# Point mutations in a nanobody designed against a GIY-YIG nuclease family protein

The target was a GIY-YIG nuclease family protein from unclassified Betaproteobacteria.

Target sequence: MLRGIVTARSLMSITSASIPFTESLIANAPQAPGVFALWAGGGIVYYGRAMTIRIALDEQLRARMLSGERVSGCSWEVAADPEQRQRELMFGYLAAHQRMPLWNDPQRLPTC

Starting nanobody, numbered sequentially along the chain: EVQLVESGGGLVQAGGSLRLSCVASGISVRDLAVAWYRQPPGNERDWVATIDPDSTEYADSVKGRFTVSRDNAKNTLYLQMNSLEPEDTATYYCWDMDREIWGQGTLVTVSS

All structures and binding effects described here were predicted by computation, not measured.

## 1. Thr50 to Leu and Asp52 to Arg

Mutating the nanobody's Thr50 to Leu and Asp52 to Arg gave a much lower predicted affinity than the starting design. Both original CDR2 residues rested against Phe91, on a target helix. The variant could not be placed reliably on the target, and this pair alone could not show which mutation was responsible.

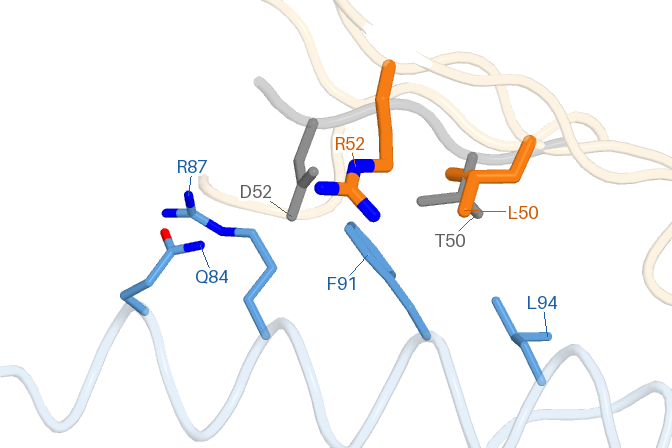
Thr50 to Leu and Asp52 to Arg, with old side chains in gray, new ones in orange, and target Gln84, Arg87, Phe91 and Leu94 in blue. These views use one predicted model apiece and draw its polar contacts as dashes; the text goes by what most predictions agree on, which may be fewer bonds.

## 2. Asp98 to Tyr

Asp98 to Tyr, in CDR3, badly underperformed the starting design in silico. Asp98 had formed a salt bridge with target Arg87 and a backbone hydrogen bond to target Arg49, while lying near the target's like-charged Glu83. No dependable binding mode emerged with tyrosine, plausibly because a neutral ring cannot replace the salt bridge.

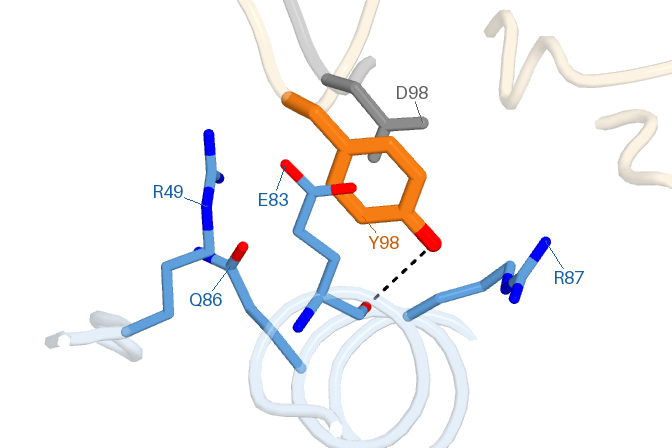
Asp98 to Tyr beside target Arg49, Glu83, Gln86 and Arg87.

## 3. Glu57 to Tyr and Ala59 to Leu

With Glu57 to Tyr and Ala59 to Leu, both in CDR2, the modelled interaction got weaker, so the starting design stayed. Glu57 had leaned on target Phe91, and Ala59 only grazed target Gln98. Both replacements added bulk, but the variant's placement was too uncertain to show where it went.

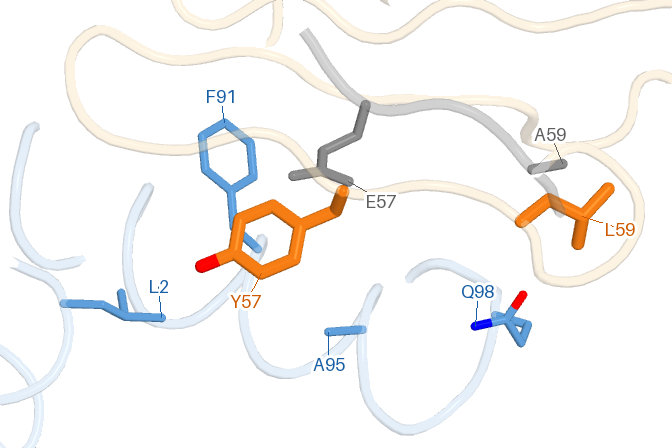
Glu57 to Tyr and Ala59 to Leu with target Leu2, Phe91, Ala95 and Gln98.

## 4. Asp54 to Glu and Ser55 to Arg

The CDR2 variant combining Asp54 to Glu and Ser55 to Arg came out ahead in the prediction, and both mutations were carried forward. Position 54 just brushed target Gln84 before and after. Arg55 kept serine's contact with target Phe91 and also reached target Glu88, while the nanobody's Glu57 gained target Leu94.

Arginine seems suited to this spot, since its long side chain can lie against a ring and bring a positive charge toward an acid. The two mutations were not tested separately, however.

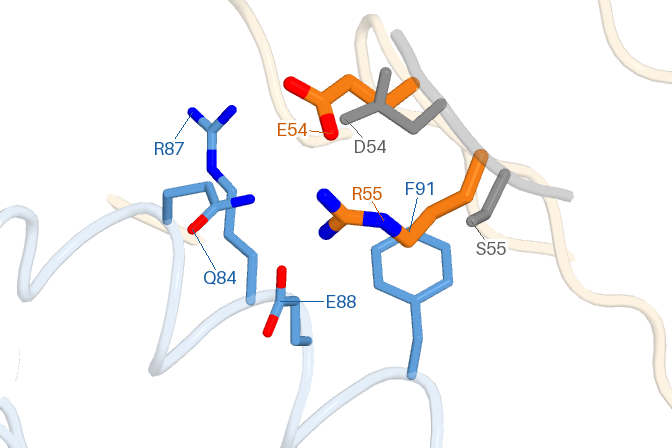
Asp54 to Glu and Ser55 to Arg near target Gln84, Arg87, Glu88 and Phe91.

## 5. Leu32 to Tyr and Trp95 to Phe

Leu32 to Tyr in CDR1, paired with Trp95 to Phe in CDR3, underperformed the best design so far in silico. Position 32 stayed at the fringe of target Arg87. Trp95 had spanned target Met100 and Pro106, whereas the smaller phenylalanine held only Pro106. Elsewhere in the nanobody, Met97 picked up target Met100 and Glu57 lost target Leu94. Reduced coverage by the ring may have contributed.

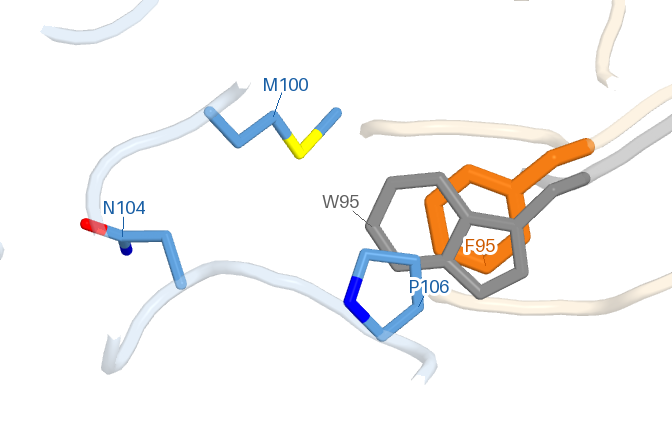
Trp95 to Phe with target Met100, Asn104 and Pro106.

## 6. Glu57 to Tyr

Glu57 to Tyr on its own left predicted affinity far lower than that of the best design so far. The glutamate had lain along target Phe91, Leu94 and Ala95, and tyrosine yielded no trustworthy complex. A large ring may not fit so close to the helix.

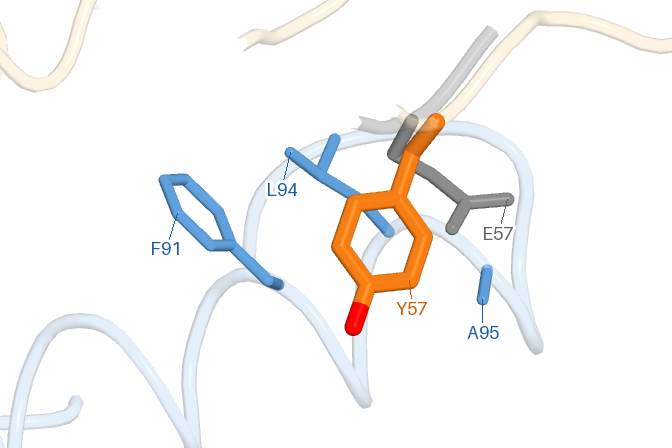
Glu57 to Tyr alongside target Phe91, Leu94 and Ala95.

## 7. Asp52 to Ile

Changing Asp52 to Ile weakened the modelled interaction. Either side chain contacted target Phe91, so the more hydrophobic residue gained no new partner, and the nanobody's Glu57 lost target Leu94. Aspartate may help hold the shape of CDR2, though the contacts did not establish that.

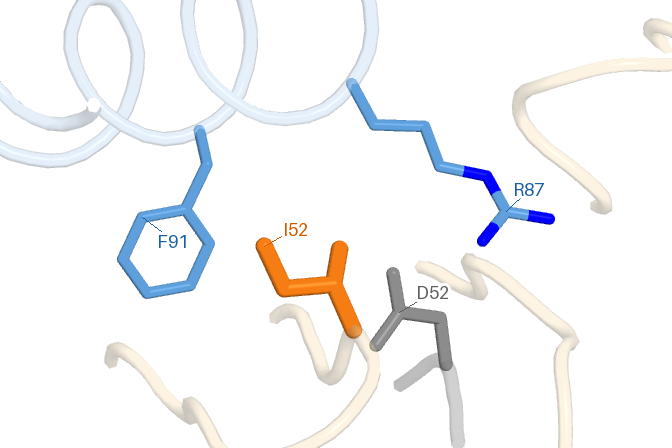
Asp52 to Ile next to target Arg87 and Phe91.

## 8. Asp98 to Tyr, with Glu54 and Arg55 present

Asp98 to Tyr, now made in variant 4, came out far behind in the prediction. The tyrosine lay against target Arg49, Glu83 and Arg87 and hydrogen bonded to the backbone of Glu83. However, the salt bridge to Arg87 was gone, as was the backbone hydrogen bond from the nanobody's Asp31 to that arginine. The added contact apparently could not make up for them.

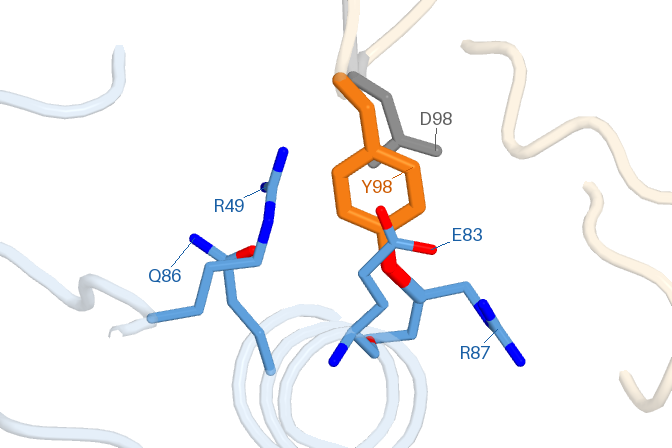
Asp98 to Tyr among target Arg49, Glu83, Gln86 and Arg87.

## 9. Asp98 to Lys

Predicted affinity was much lower after mutating Asp98 to Lys. In principle, reversing the charge would relieve repulsion from target Glu83, but it would also turn the attraction to target Arg87 into repulsion. The complex could not be modelled with confidence, so the priority of Arg87 over Glu83 remained an inference.

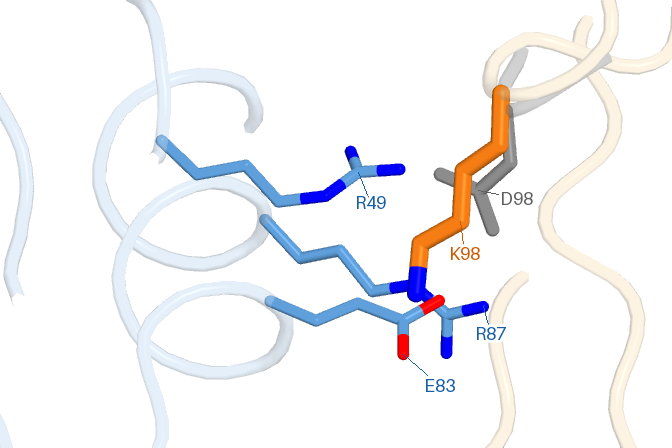
Asp98 to Lys, laid onto the earlier design's pose, with target Arg49, Glu83 and Arg87.

## 10. Ile51 to Arg and Trp95 to Phe

Together, Ile51 to Arg and Trp95 to Phe underperformed in silico. Position 51 hardly met target Phe91 in either form. Phe95 kept target Pro106 and traded Met100 for Leu109, and the nanobody's Trp102 gained target Leu109 and Thr111. Meanwhile, its Asp31 lost the hydrogen bond to target Arg87 and its Glu57 lost target Leu94. Both Phe95 variants thus lost that residue's Met100 contact, although neither isolated the mutation.

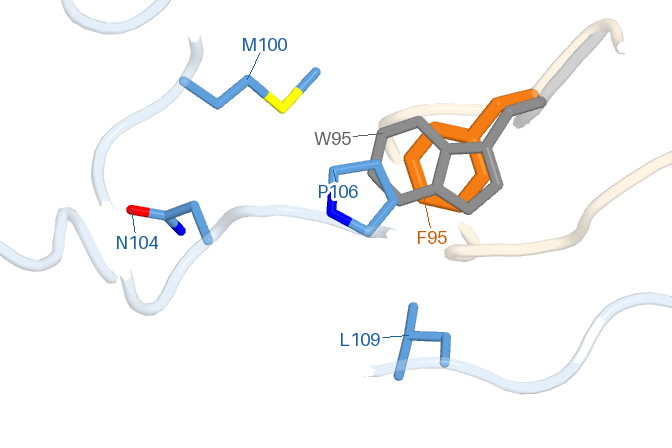
Trp95 to Phe with target Met100, Asn104, Pro106 and Leu109.

## 11. Glu57 to Gln

The modelled interaction got much weaker with Glu57 to Gln. Glutamine still touched target Phe91 and hydrogen bonded to its backbone, but gave up target Leu94 and Ala95. The nanobody's Thr50 also lost Leu94, while its Met97 gained Phe91. Coverage of this hydrophobic stretch of helix seems to have mattered more than a new hydrogen bond.

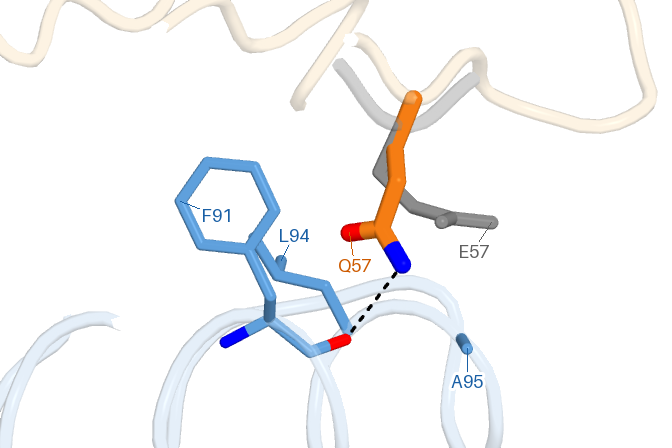
Glu57 to Gln beside target Phe91, Leu94 and Ala95.

## 12. Pro53 to Gln and Arg55 to Tyr

Pro53 to Gln plus Arg55 to Tyr fell far behind in the prediction. Pro53 had only skimmed target Arg87, while Arg55 had contacted target Glu88 and Phe91. The variant had no convincing docked position. Losing proline's rigidity, arginine's charge or both could account for that.

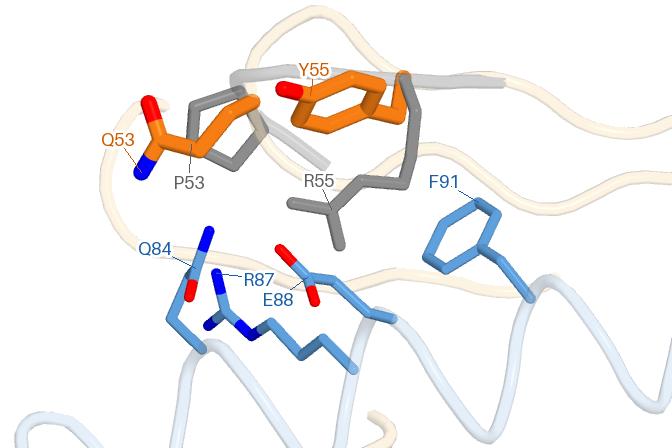
Pro53 to Gln and Arg55 to Tyr, laid onto the earlier design's pose, with target Gln84, Arg87, Glu88 and Phe91.

## 13. Thr50 to Leu

Thr50 to Leu gave a higher predicted affinity and joined Glu54 and Arg55 in the best design so far. Leucine contacted target Phe91 and Leu94, as threonine had, and probably matched their nonpolar surfaces better. The nanobody's Met97 gained target Arg87, although its Glu57 lost Leu94. In hindsight, Asp52 to Arg was the likelier problem in variant 1, though the background differed.

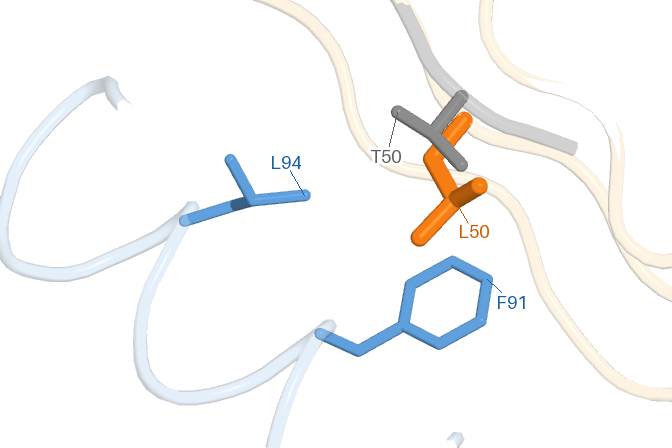
Thr50 to Leu with target Phe91 and Leu94.

## 14. Pro53 to Tyr

Mutating Pro53 to Tyr produced a variant that underperformed variant 13 in silico. Proline had made marginal contact with target Arg87, and tyrosine found no consistent partner on the target. Proline's value here may lie in shaping the CDR2 turn.

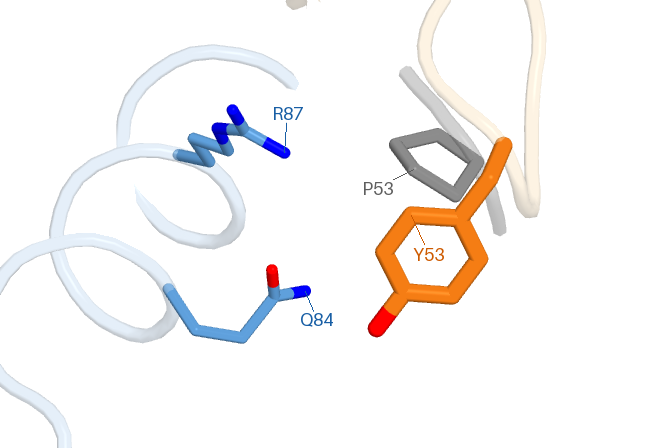
Pro53 to Tyr with target Gln84 and Arg87.

## 15. Thr56 to Met and Asp98 to Ile

Thr56 to Met with Asp98 to Ile made the modelled interaction far weaker. Position 56 remained at the edge of target Phe91. Ile98 kept the backbone hydrogen bond to target Arg49 and touched target Glu83, Gln86 and Arg87, but could form no salt bridge.

The nanobody gained contacts from Pro53 to target Arg87 and from Met97 to target Met100, plus a salt bridge from its own Arg99 to target Glu83. It lost the Asp31 hydrogen bond to Arg87 and the packing of Asp60 against target Gln98. As in variant 8, the lost polar links to Arg87 were a likely cause, though Met56 may have contributed.

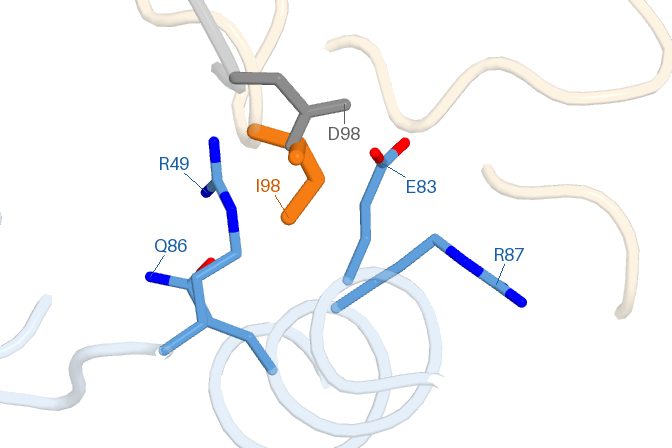
Asp98 to Ile among target Arg49, Glu83, Gln86 and Arg87.

## 16. Arg55 to Leu

With Arg55 to Leu, predicted affinity was much lower. Both residues lay against target Phe91, and the nanobody's Met97 lost target Arg87, which hardly explained so large a drop. Removing a positive charge near target Glu88 may have mattered, although Arg55 showed no direct contact with it in the best design so far.

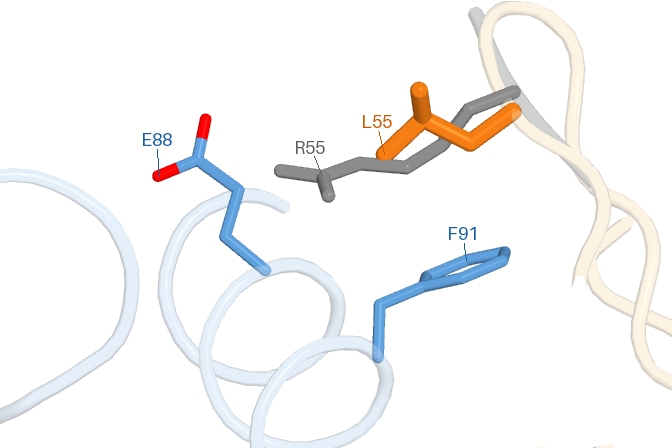
Arg55 to Leu near target Glu88 and Phe91.

## 17. Met97 to His

Met97 to His, in CDR3, underperformed by a wide margin in silico. Histidine kept methionine's contacts with target Arg87 and Met90 and added target Phe91. The nanobody's Ala33 also gained Phe91, while its Glu57 lost it. A rigid, polar ring presumably suited this site less well than a flexible, nonpolar chain.

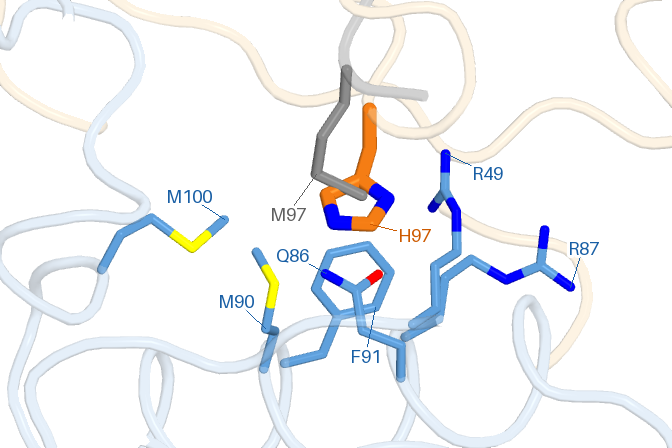
Met97 to His with nearby target residues including Arg87, Met90, Phe91 and Met100.

## 18. Glu57 to Val

Glu57 to Val made the modelled interaction stronger and was kept. In the best design so far, glutamate had touched target Phe91 and Ala95, and valine retained both while adding Leu94. Removing the charge was unlikely to be the whole reason, since neutral glutamine and tyrosine had both fared poorly. A compact, nonpolar side chain appears to fit this helix face best.

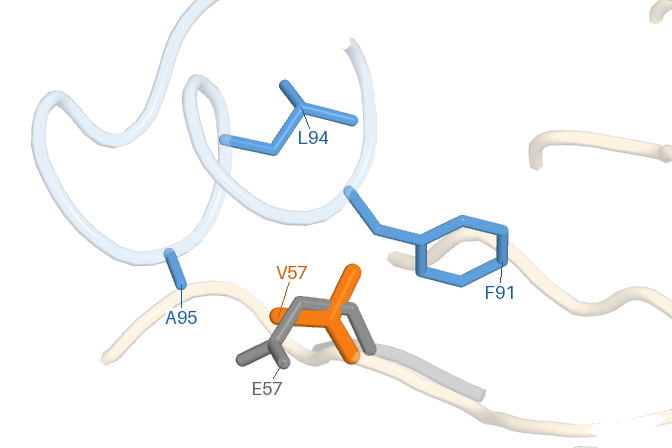
Glu57 to Val alongside target Phe91, Leu94 and Ala95.

## The overall best design and what the predictions favor

Variant 18 was the best overall, carrying Thr50 to Leu, Asp54 to Glu, Ser55 to Arg and Glu57 to Val, all in CDR2. It came out far ahead of the starting design in the prediction, with a confidently modelled interface.

Final sequence: EVQLVESGGGLVQAGGSLRLSCVASGISVRDLAVAWYRQPPGNERDWVALIDPERTVYADSVKGRFTVSRDNAKNTLYLQMNSLEPEDTATYYCWDMDREIWGQGTLVTVSS

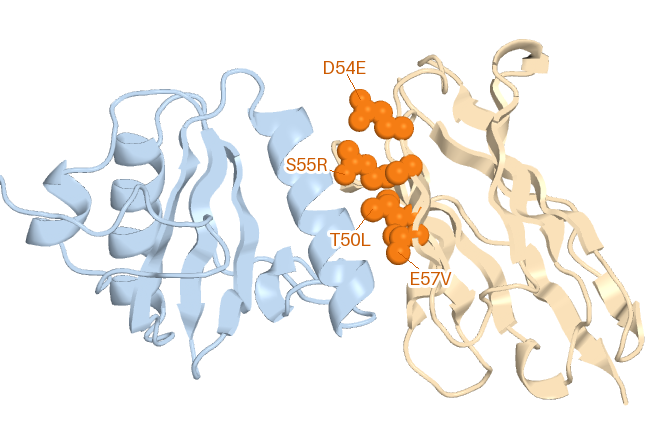
The whole final complex, with the target in pale blue, the nanobody in pale orange and side chains that differ from the start as orange spheres.

The predictions favor aliphatic side chains over the target's Phe91, Leu94 and Ala95, supplied here by Leu50 and Val57. Beside them they favor arginine at nanobody position 55, which in the final model lay against Phe91 and formed a salt bridge with target Glu88. The nanobody's Glu54 sat near that same acid and was never shown to help on its own.

Around target Arg87, they favor keeping the salt bridge from Asp98 and the backbone hydrogen bond from Asp31, with flexible Met97 against target Arg87 and Met90. Every variant that replaced Asp98 fell far behind, despite removing a like charge near target Glu83.

The target's loop was held largely by the nanobody's aromatic residues. Trp95 covered target Met100 and Pro106, framework Tyr37 and Trp102 also met Pro106, and Trp47 bridged target Leu94 and Gln98. The nanobody's Arg45 and Asp60 added backbone hydrogen bonds to target Gln107 and Gln98, respectively. Of these positions, only 95 was varied.

The predictions argue against replacing the nanobody's Asp52, Pro53, Arg55 or Asp98, against tyrosine or glutamine at 57 and histidine at 97, and more tentatively against shrinking Trp95. They favor side chains that match the local charge and hydrophobicity over those that merely touch more of the target.